Designing a minibinder against ThiS

The binder covers a patch of strands and loops on ThiS, a sulfur carrier protein from Gammaproteobacteria, reaching from a short helix to the C-terminal tail. The effect of each replacement is inferred from modelling, so structures and outcomes alike are computed rather than measured.

Target sequence: MPKLSLNGEQITLLDLKSLSSLLDDQGYQSQKIAVAINGSFVPRSQYGETMVNDNDEVDVIQAVGGG

Starting binder: SKKEEAKKLLKKLRKEAKEAAEKGDKESEKKVIKTFDELANVAKKEYSKGAKFFELMAEAVANMKPEVVEEIIEFFEAIINN

Predicted complex (target, then binder):
């Protein structure tokens, strides 16, 4: 099972999935966010084509809210 | 104010990004990179929730695709206006 870091927290996935699916599963759908994988920015146009891999470090930054 | 300074730099960045997309030369792209660096420095101090994002964005801006720059600008607008 793939394992990855999301905002510094390790999560285990049932299977490989796209970045888009990961964001939806984590509750980020349609929110104004910015995403980086392993220190590299991923534009929104590439979310569906980008696969998250085992041991990836994913950072999600929300533009809106008190966070 | 620092918020007003960020808004001015953002307007400048948007104008320079449009010019760079139309011309596609390195001179226009250097202006975008310089203005982004100025904006990032101001924004990191005011909007700590995005500090890591601003550091990561500097490398992305250096590789300038127009749709990436537009997305960066939209994200900054959302941060600054909220």
């Amino acid at each position: 099972m793939p394992k990855l870091s999301l905002n510094g927290e390790q999560i285990t996935l049932l299977d490989l999935k796209s970045l888009s699916s990961l964001l939806d599963d984590q509750g980020y759908q349609s929110q104004k966010i910015a995403v980086a994988i392993n220190g590299s920015f991923v534009p929104r146009s590439q979310y569906g084509e980008t696969m998250v891999n085992d041991n990836d470090e994913v950072d999600v930054i929300q533009a809106v809210g008190g966070g | 104010s620092k918020k007003e300074e960020a808004k001015k730099l953002l307007k400048k960045l948007r104008k320079e990004a449009k010019e760079a997309a139309e011309k596609g030369d390195k001179e226009s792209e250097k202006k975008v990179i310089k203005t982004f660096d100025e904006l990032a420095n101001v924004a990191k101090k005011e909007y700590s929730k995005g500090a890591k994002f601003f550091e990561l964005m500097a490398e992305a801006v250096a590789n300038m695709k127009p749709e990436v720059v537009e997305e960066i600008i939209e994200f900054f607008e959302a941060i600054i206006n909220n």

The 82-residue binder lays its third and fourth helices across target A34, F41, P43, I61 and A63, with the charged R44 and D59 nearby. Each step is compared with the reference, the best design so far.

The first step combines E71S and I79L. Binder E71 touches target F41, P43 and R44, forming both a salt bridge and a backbone hydrogen bond with R44, while binder I79 rests on target A63. The variant is predicted to perform better than the starting design and becomes the reference. Serine keeps the hydrogen bond but not the bridge, and leucine still meets A63. Binder E67 and I72 now reach target P43 and F41, although binder K52 loses its bridge to target D59. Closer packing may explain the gain, but neither replacement is tested alone.

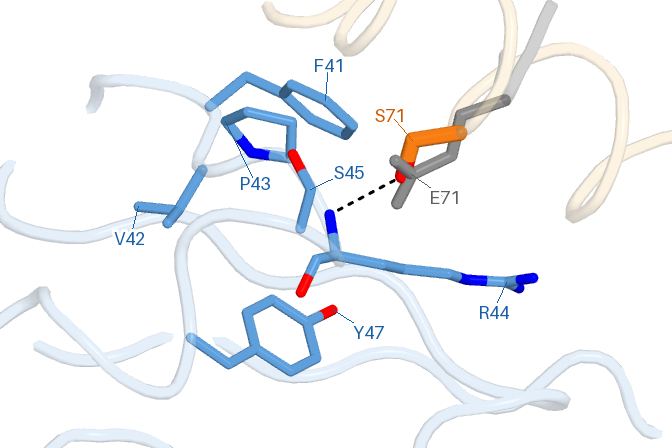
E71S near target F41, P43 and R44, with the old side chain gray, the new one orange and target residues blue. Here and below, any dashes link polar atoms that lie close in one sampled model; the description keeps to bonds found in a majority of the models.

Next come M57I and N63S. Binder M57 lies against target F41, and binder N63 has no lasting contact. With both introduced, predicted affinity falls, so neither is kept. Isoleucine still touches F41, but binder F53 loses target V35, A36 and F41. Its branched shape may disturb neighboring packing, though N63S could contribute.

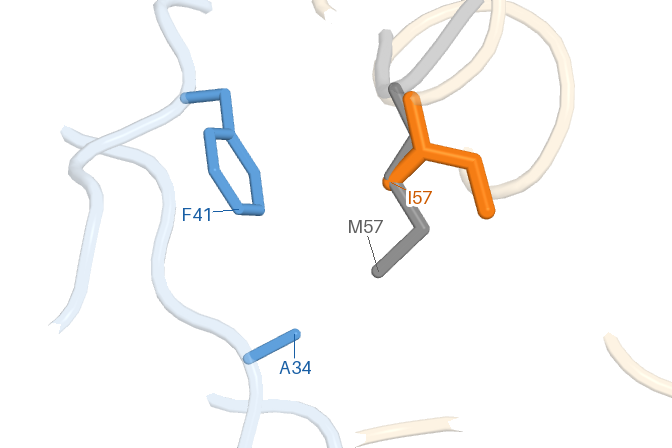
M57I beside target A34 and F41.

S71D changes the serine that touches target F41 and P43 and hydrogen-bonds to the R44 backbone. The modelled binder holds the target more loosely, and serine stays. Aspartate keeps the hydrogen bond and leans on R44, but gives up F41 and P43. A charge probably sits poorly against those nonpolar rings.

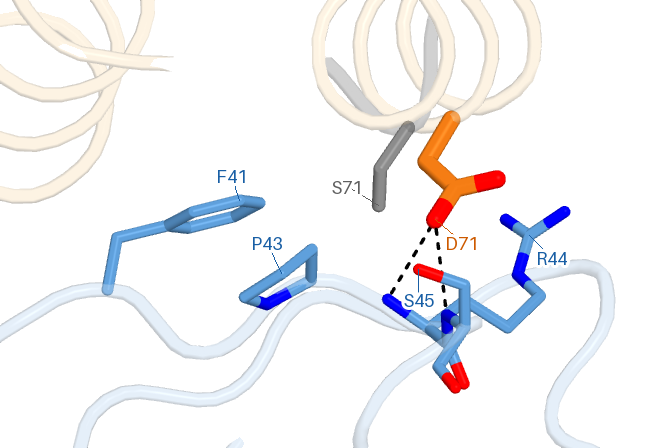
S71D with target F41, P43 and R44.

F75L replaces a ring that spans target I33, A34, I61, Q62 and A63. This is likely a large setback, and it is discarded. No reliable bound arrangement emerges, which suggests that leucine, though hydrophobic, cannot cover the same broad surface.

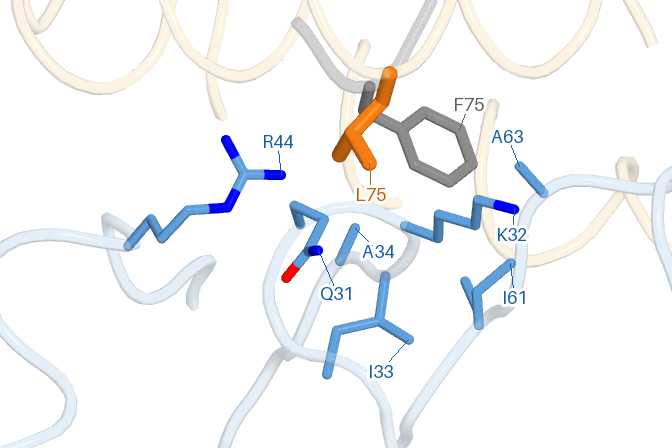
F75L among target I33, A34, I61 and A63.

E74K and L79M alter binder E74, which forms a salt bridge with target R44, and binder L79, which contacts target A63. Binding probably deteriorates sharply, and the reference stands. The model cannot place this variant with confidence. Lysine facing arginine would turn attraction into repulsion, but methionine's share is unknown.

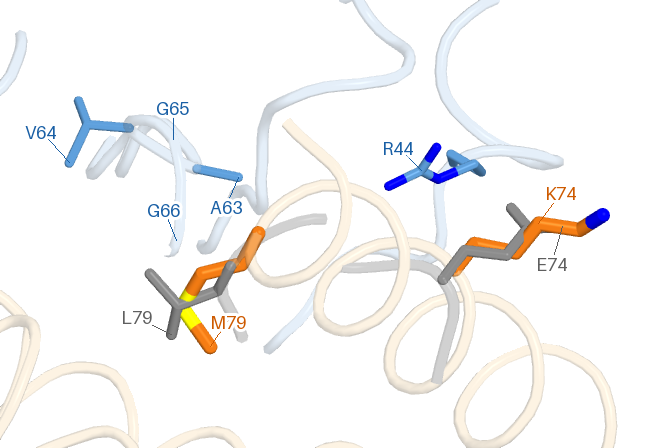
L79M and E74K with target R44, A63 and V64.

F75W and L79Y revisit the binder's ring over target I33, A34 and I61 through A63, and its leucine on A63. Together they would probably compromise binding, so both are dropped. Tryptophan keeps the ring's contacts and adds a hydrogen bond to the target I61 backbone, while tyrosine only grazes A63. The pair may be too bulky to settle together.

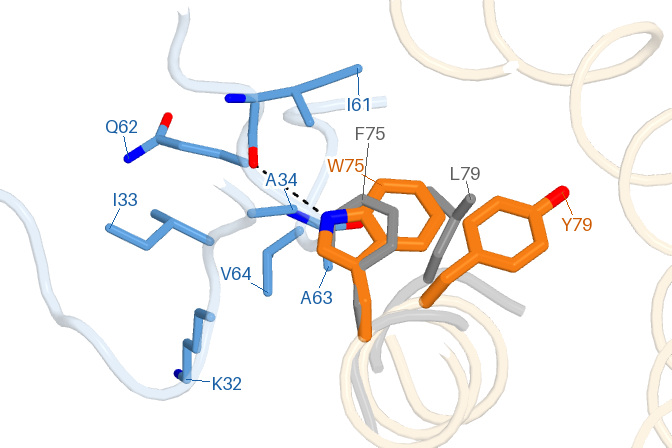
F75W and L79Y near target A34, I61 and A63.

The next step pairs I72P, at a contact with target F41, and F75K, at the same broad ring site. The variant is predicted to perform far worse than the reference and is set aside. It has no dependable docked structure. Proline could break the helix, and lysine could bury a charge, so either might be responsible.

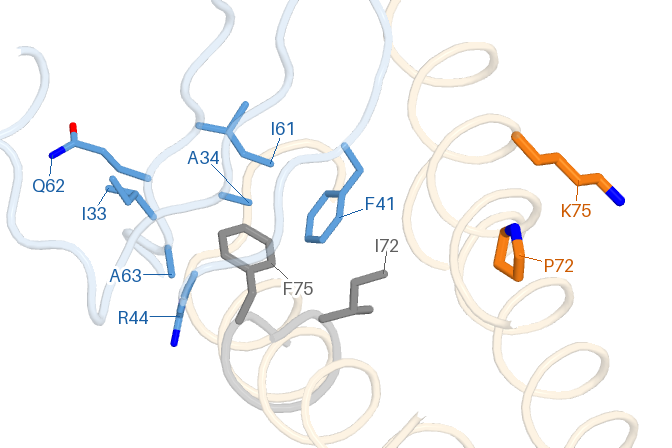
F75K and I72P, overlaid on the earlier design's pose, with target A34, F41 and I61.

M57F changes the methionine against target F41. Computed affinity falls, and methionine stays. The new ring touches both target A34 and F41, but binder F53 loses F41 and shifts toward target V60. Neighboring rings may be competing for space.

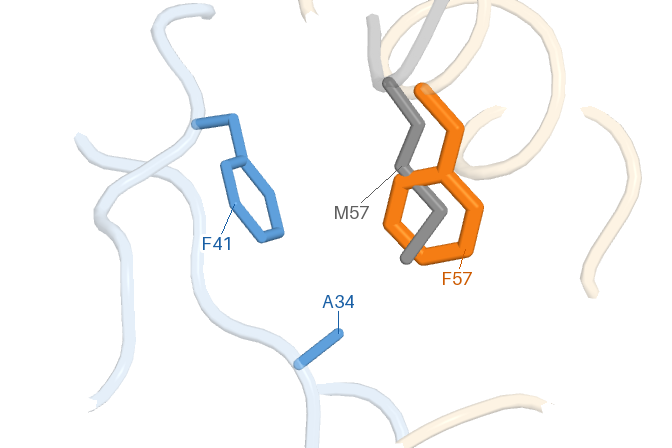
M57F next to target A34 and F41.

F53M replaces a binder ring touching target A34, V35, A36, F41, D59 and I61. Once it is adopted, the binder is expected to bind more tightly, and this becomes the reference. Methionine keeps all those partners except F41. The contacts alone do not explain the gain, though a flexible chain may follow the strands more comfortably.

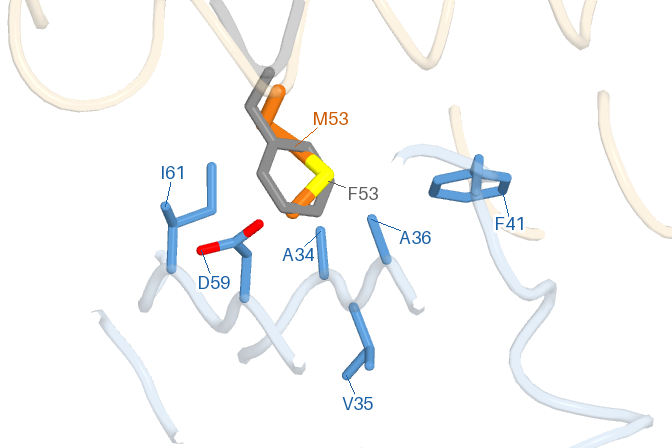
F53M over target A34, A36, D59 and I61.

S71V and L79I change the binder's serine beside target F41, P43 and R44 and its leucine on target A63. The pair is likely a major setback and is not retained. Isoleucine still meets A63, but valine touches only R44, without the hydrogen bond, and binder E67 leaves P43. Losing serine's hydroxyl is a plausible cause, although both new residues also branch near the backbone, which helices tolerate poorly.

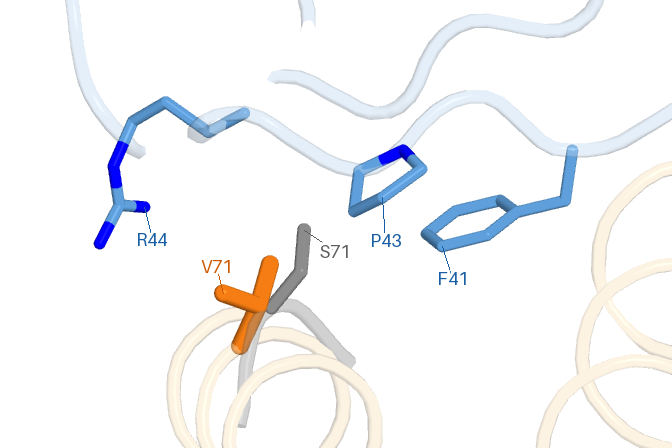
S71V near target F41, P43 and R44.

M57S returns to the methionine on target F41. Binding probably deteriorates greatly, so the reference is unchanged. The model finds no convincing complex. Serine is presumably too short and polar to cover F41, and with the isoleucine and phenylalanine results this points to a need for a long, flexible, nonpolar chain.

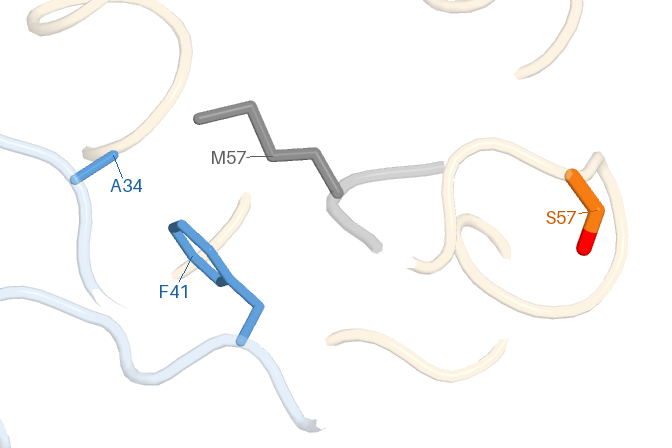
M57S, overlaid on the earlier design's pose, with target A34 and F41.

M53R comes with N82H. Binder M53 lies across target A34 through A36, D59 and I61, while binder N82 brushes the target's tail. If both were made, binding would probably be severely compromised, and neither goes forward. The binder's placement becomes uncertain. Despite nearby D59, arginine would put charge on a mostly nonpolar patch, though histidine cannot be cleared.

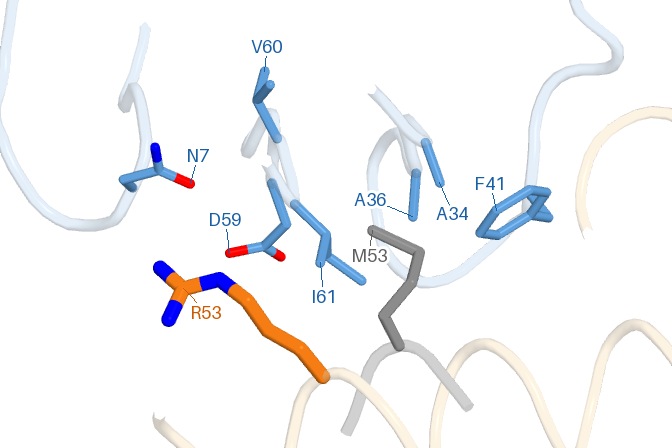
M53R among target A34, A36, D59 and I61.

A60Y changes a binder alanine that sits against target F41. The variant is predicted to perform much worse than the reference and is rejected. Tyrosine touches target F41 and P43 and hydrogen-bonds to the F41 backbone, but binder E67 loses P43 and binder V68 loses F41. The large ring seems to wedge into space the fourth helix needs.

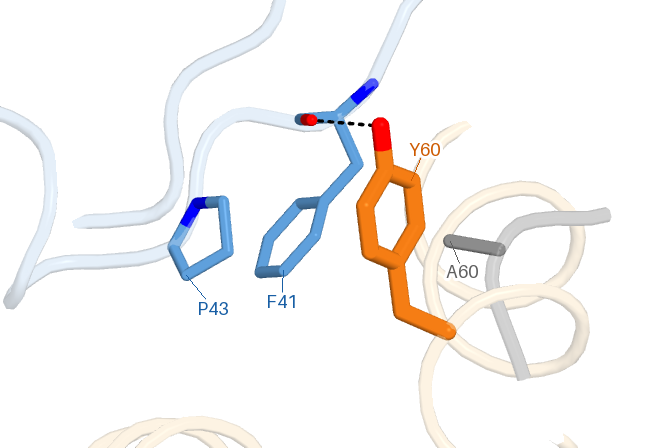
A60Y beside target F41 and P43.

G50A changes a binder glycine that only skims target I61. Predicted affinity holds steady, so the reference keeps glycine. Alanine also hardly reaches I61, suggesting that a methyl group is too short to matter.

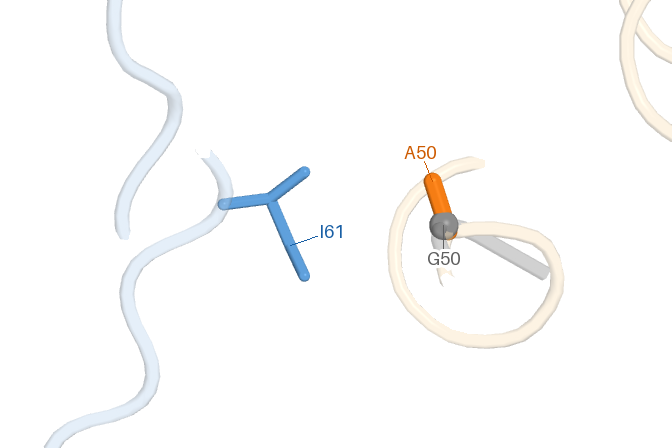
G50A near target I61.

K3R and G50F alter a binder lysine with no regular target contact and that same glycine near target I61. With both adopted, the modelled binder binds more tightly and becomes the reference. Phenylalanine now packs against I61, while the arginine stays out of contact. Covering a nonpolar side chain that glycine and alanine scarcely reach is the likelier explanation, though G50F is not tested alone.

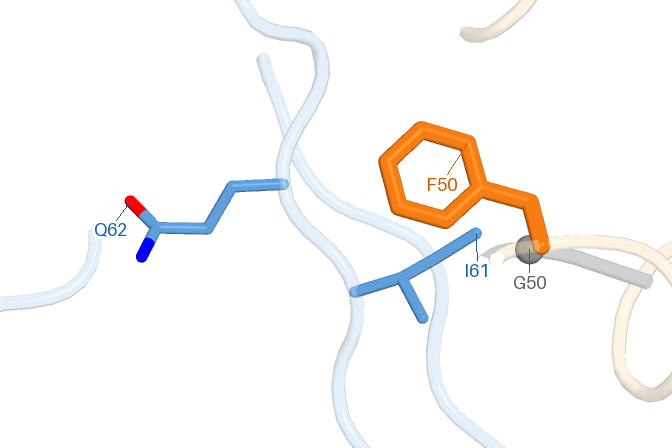
G50F with target I61 and Q62.

M64R and I72L change a binder loop methionine without a stable contact and the isoleucine on target F41. This is likely a large setback, and both are left behind. Leucine still touches F41, arginine finds no steady partner, and binder E67 gains a hydrogen bond to target Q46. These contacts do not account for the loss.

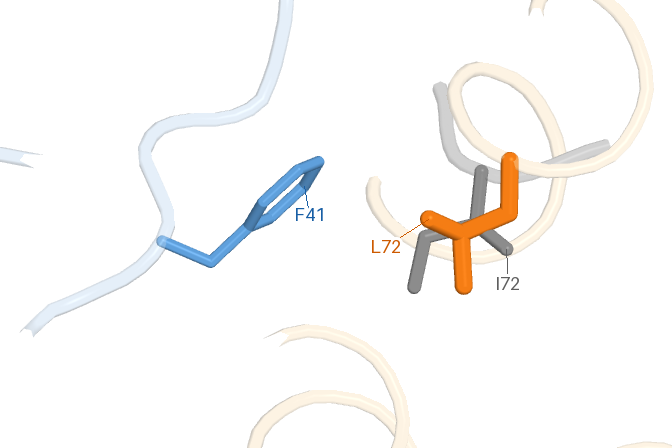
I72L against target F41.

S48P replaces a binder serine that makes no consistent target contact. Binding probably persists unchanged, and the reference keeps serine. Proline does not engage the target either, and may be tolerated because it sits near the start of its helix.

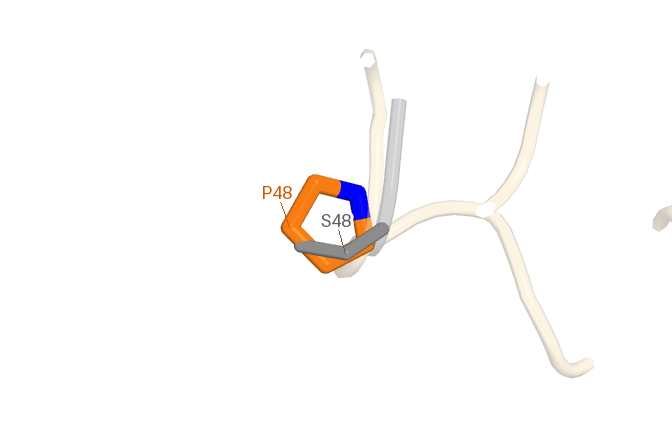
S48P, with no target residue close enough to be drawn.

The best design carries K3R, G50F, F53M, E71S and I79L. It has a confidently modelled interface and is predicted to bind far better than the starting binder.

Final binder: SKREEAKKLLKKLRKEAKEAAEKGDKESEKKVIKTFDELANVAKKEYSKFAKMFELMAEAVANMKPEVVESIIEFFEALINN

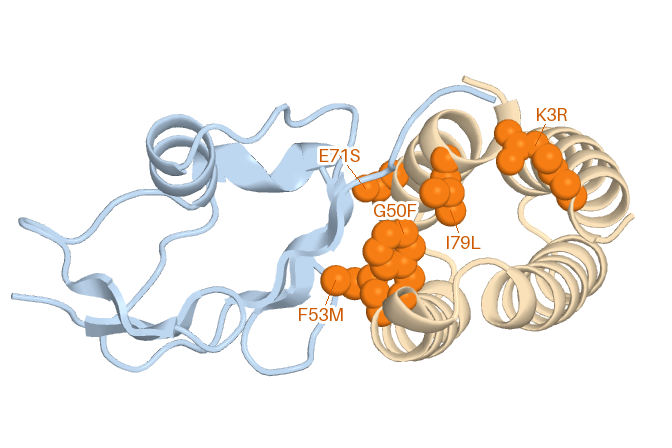
The whole final complex, with the target pale blue, the binder pale orange and side chains that differ from the start as orange spheres.

For this target, the predictions favor closely fitted nonpolar side chains. Over the target's strands, they favor phenylalanine at binder position 75, spanning A34, I61 and A63, and methionine at 53, with phenylalanine at 50 probably extending the cover of I61. Around target F41 they favor a flexible methionine at binder position 57 and a small alanine at 60, supported by binder V68 and I72. Binder L79 covers target A63.

Near target R44, the preferred arrangement is a small hydrogen-bonding serine at binder position 71 and a salt-bridging glutamate at 74, although the evidence for the latter comes from a paired replacement. The predictions argue against shrinking binder positions 57 or 75, crowding target F41 with rings, placing charges on the nonpolar patch, or setting a positive charge opposite target R44. An added hydrogen bond is not enough when the surrounding packing suffers.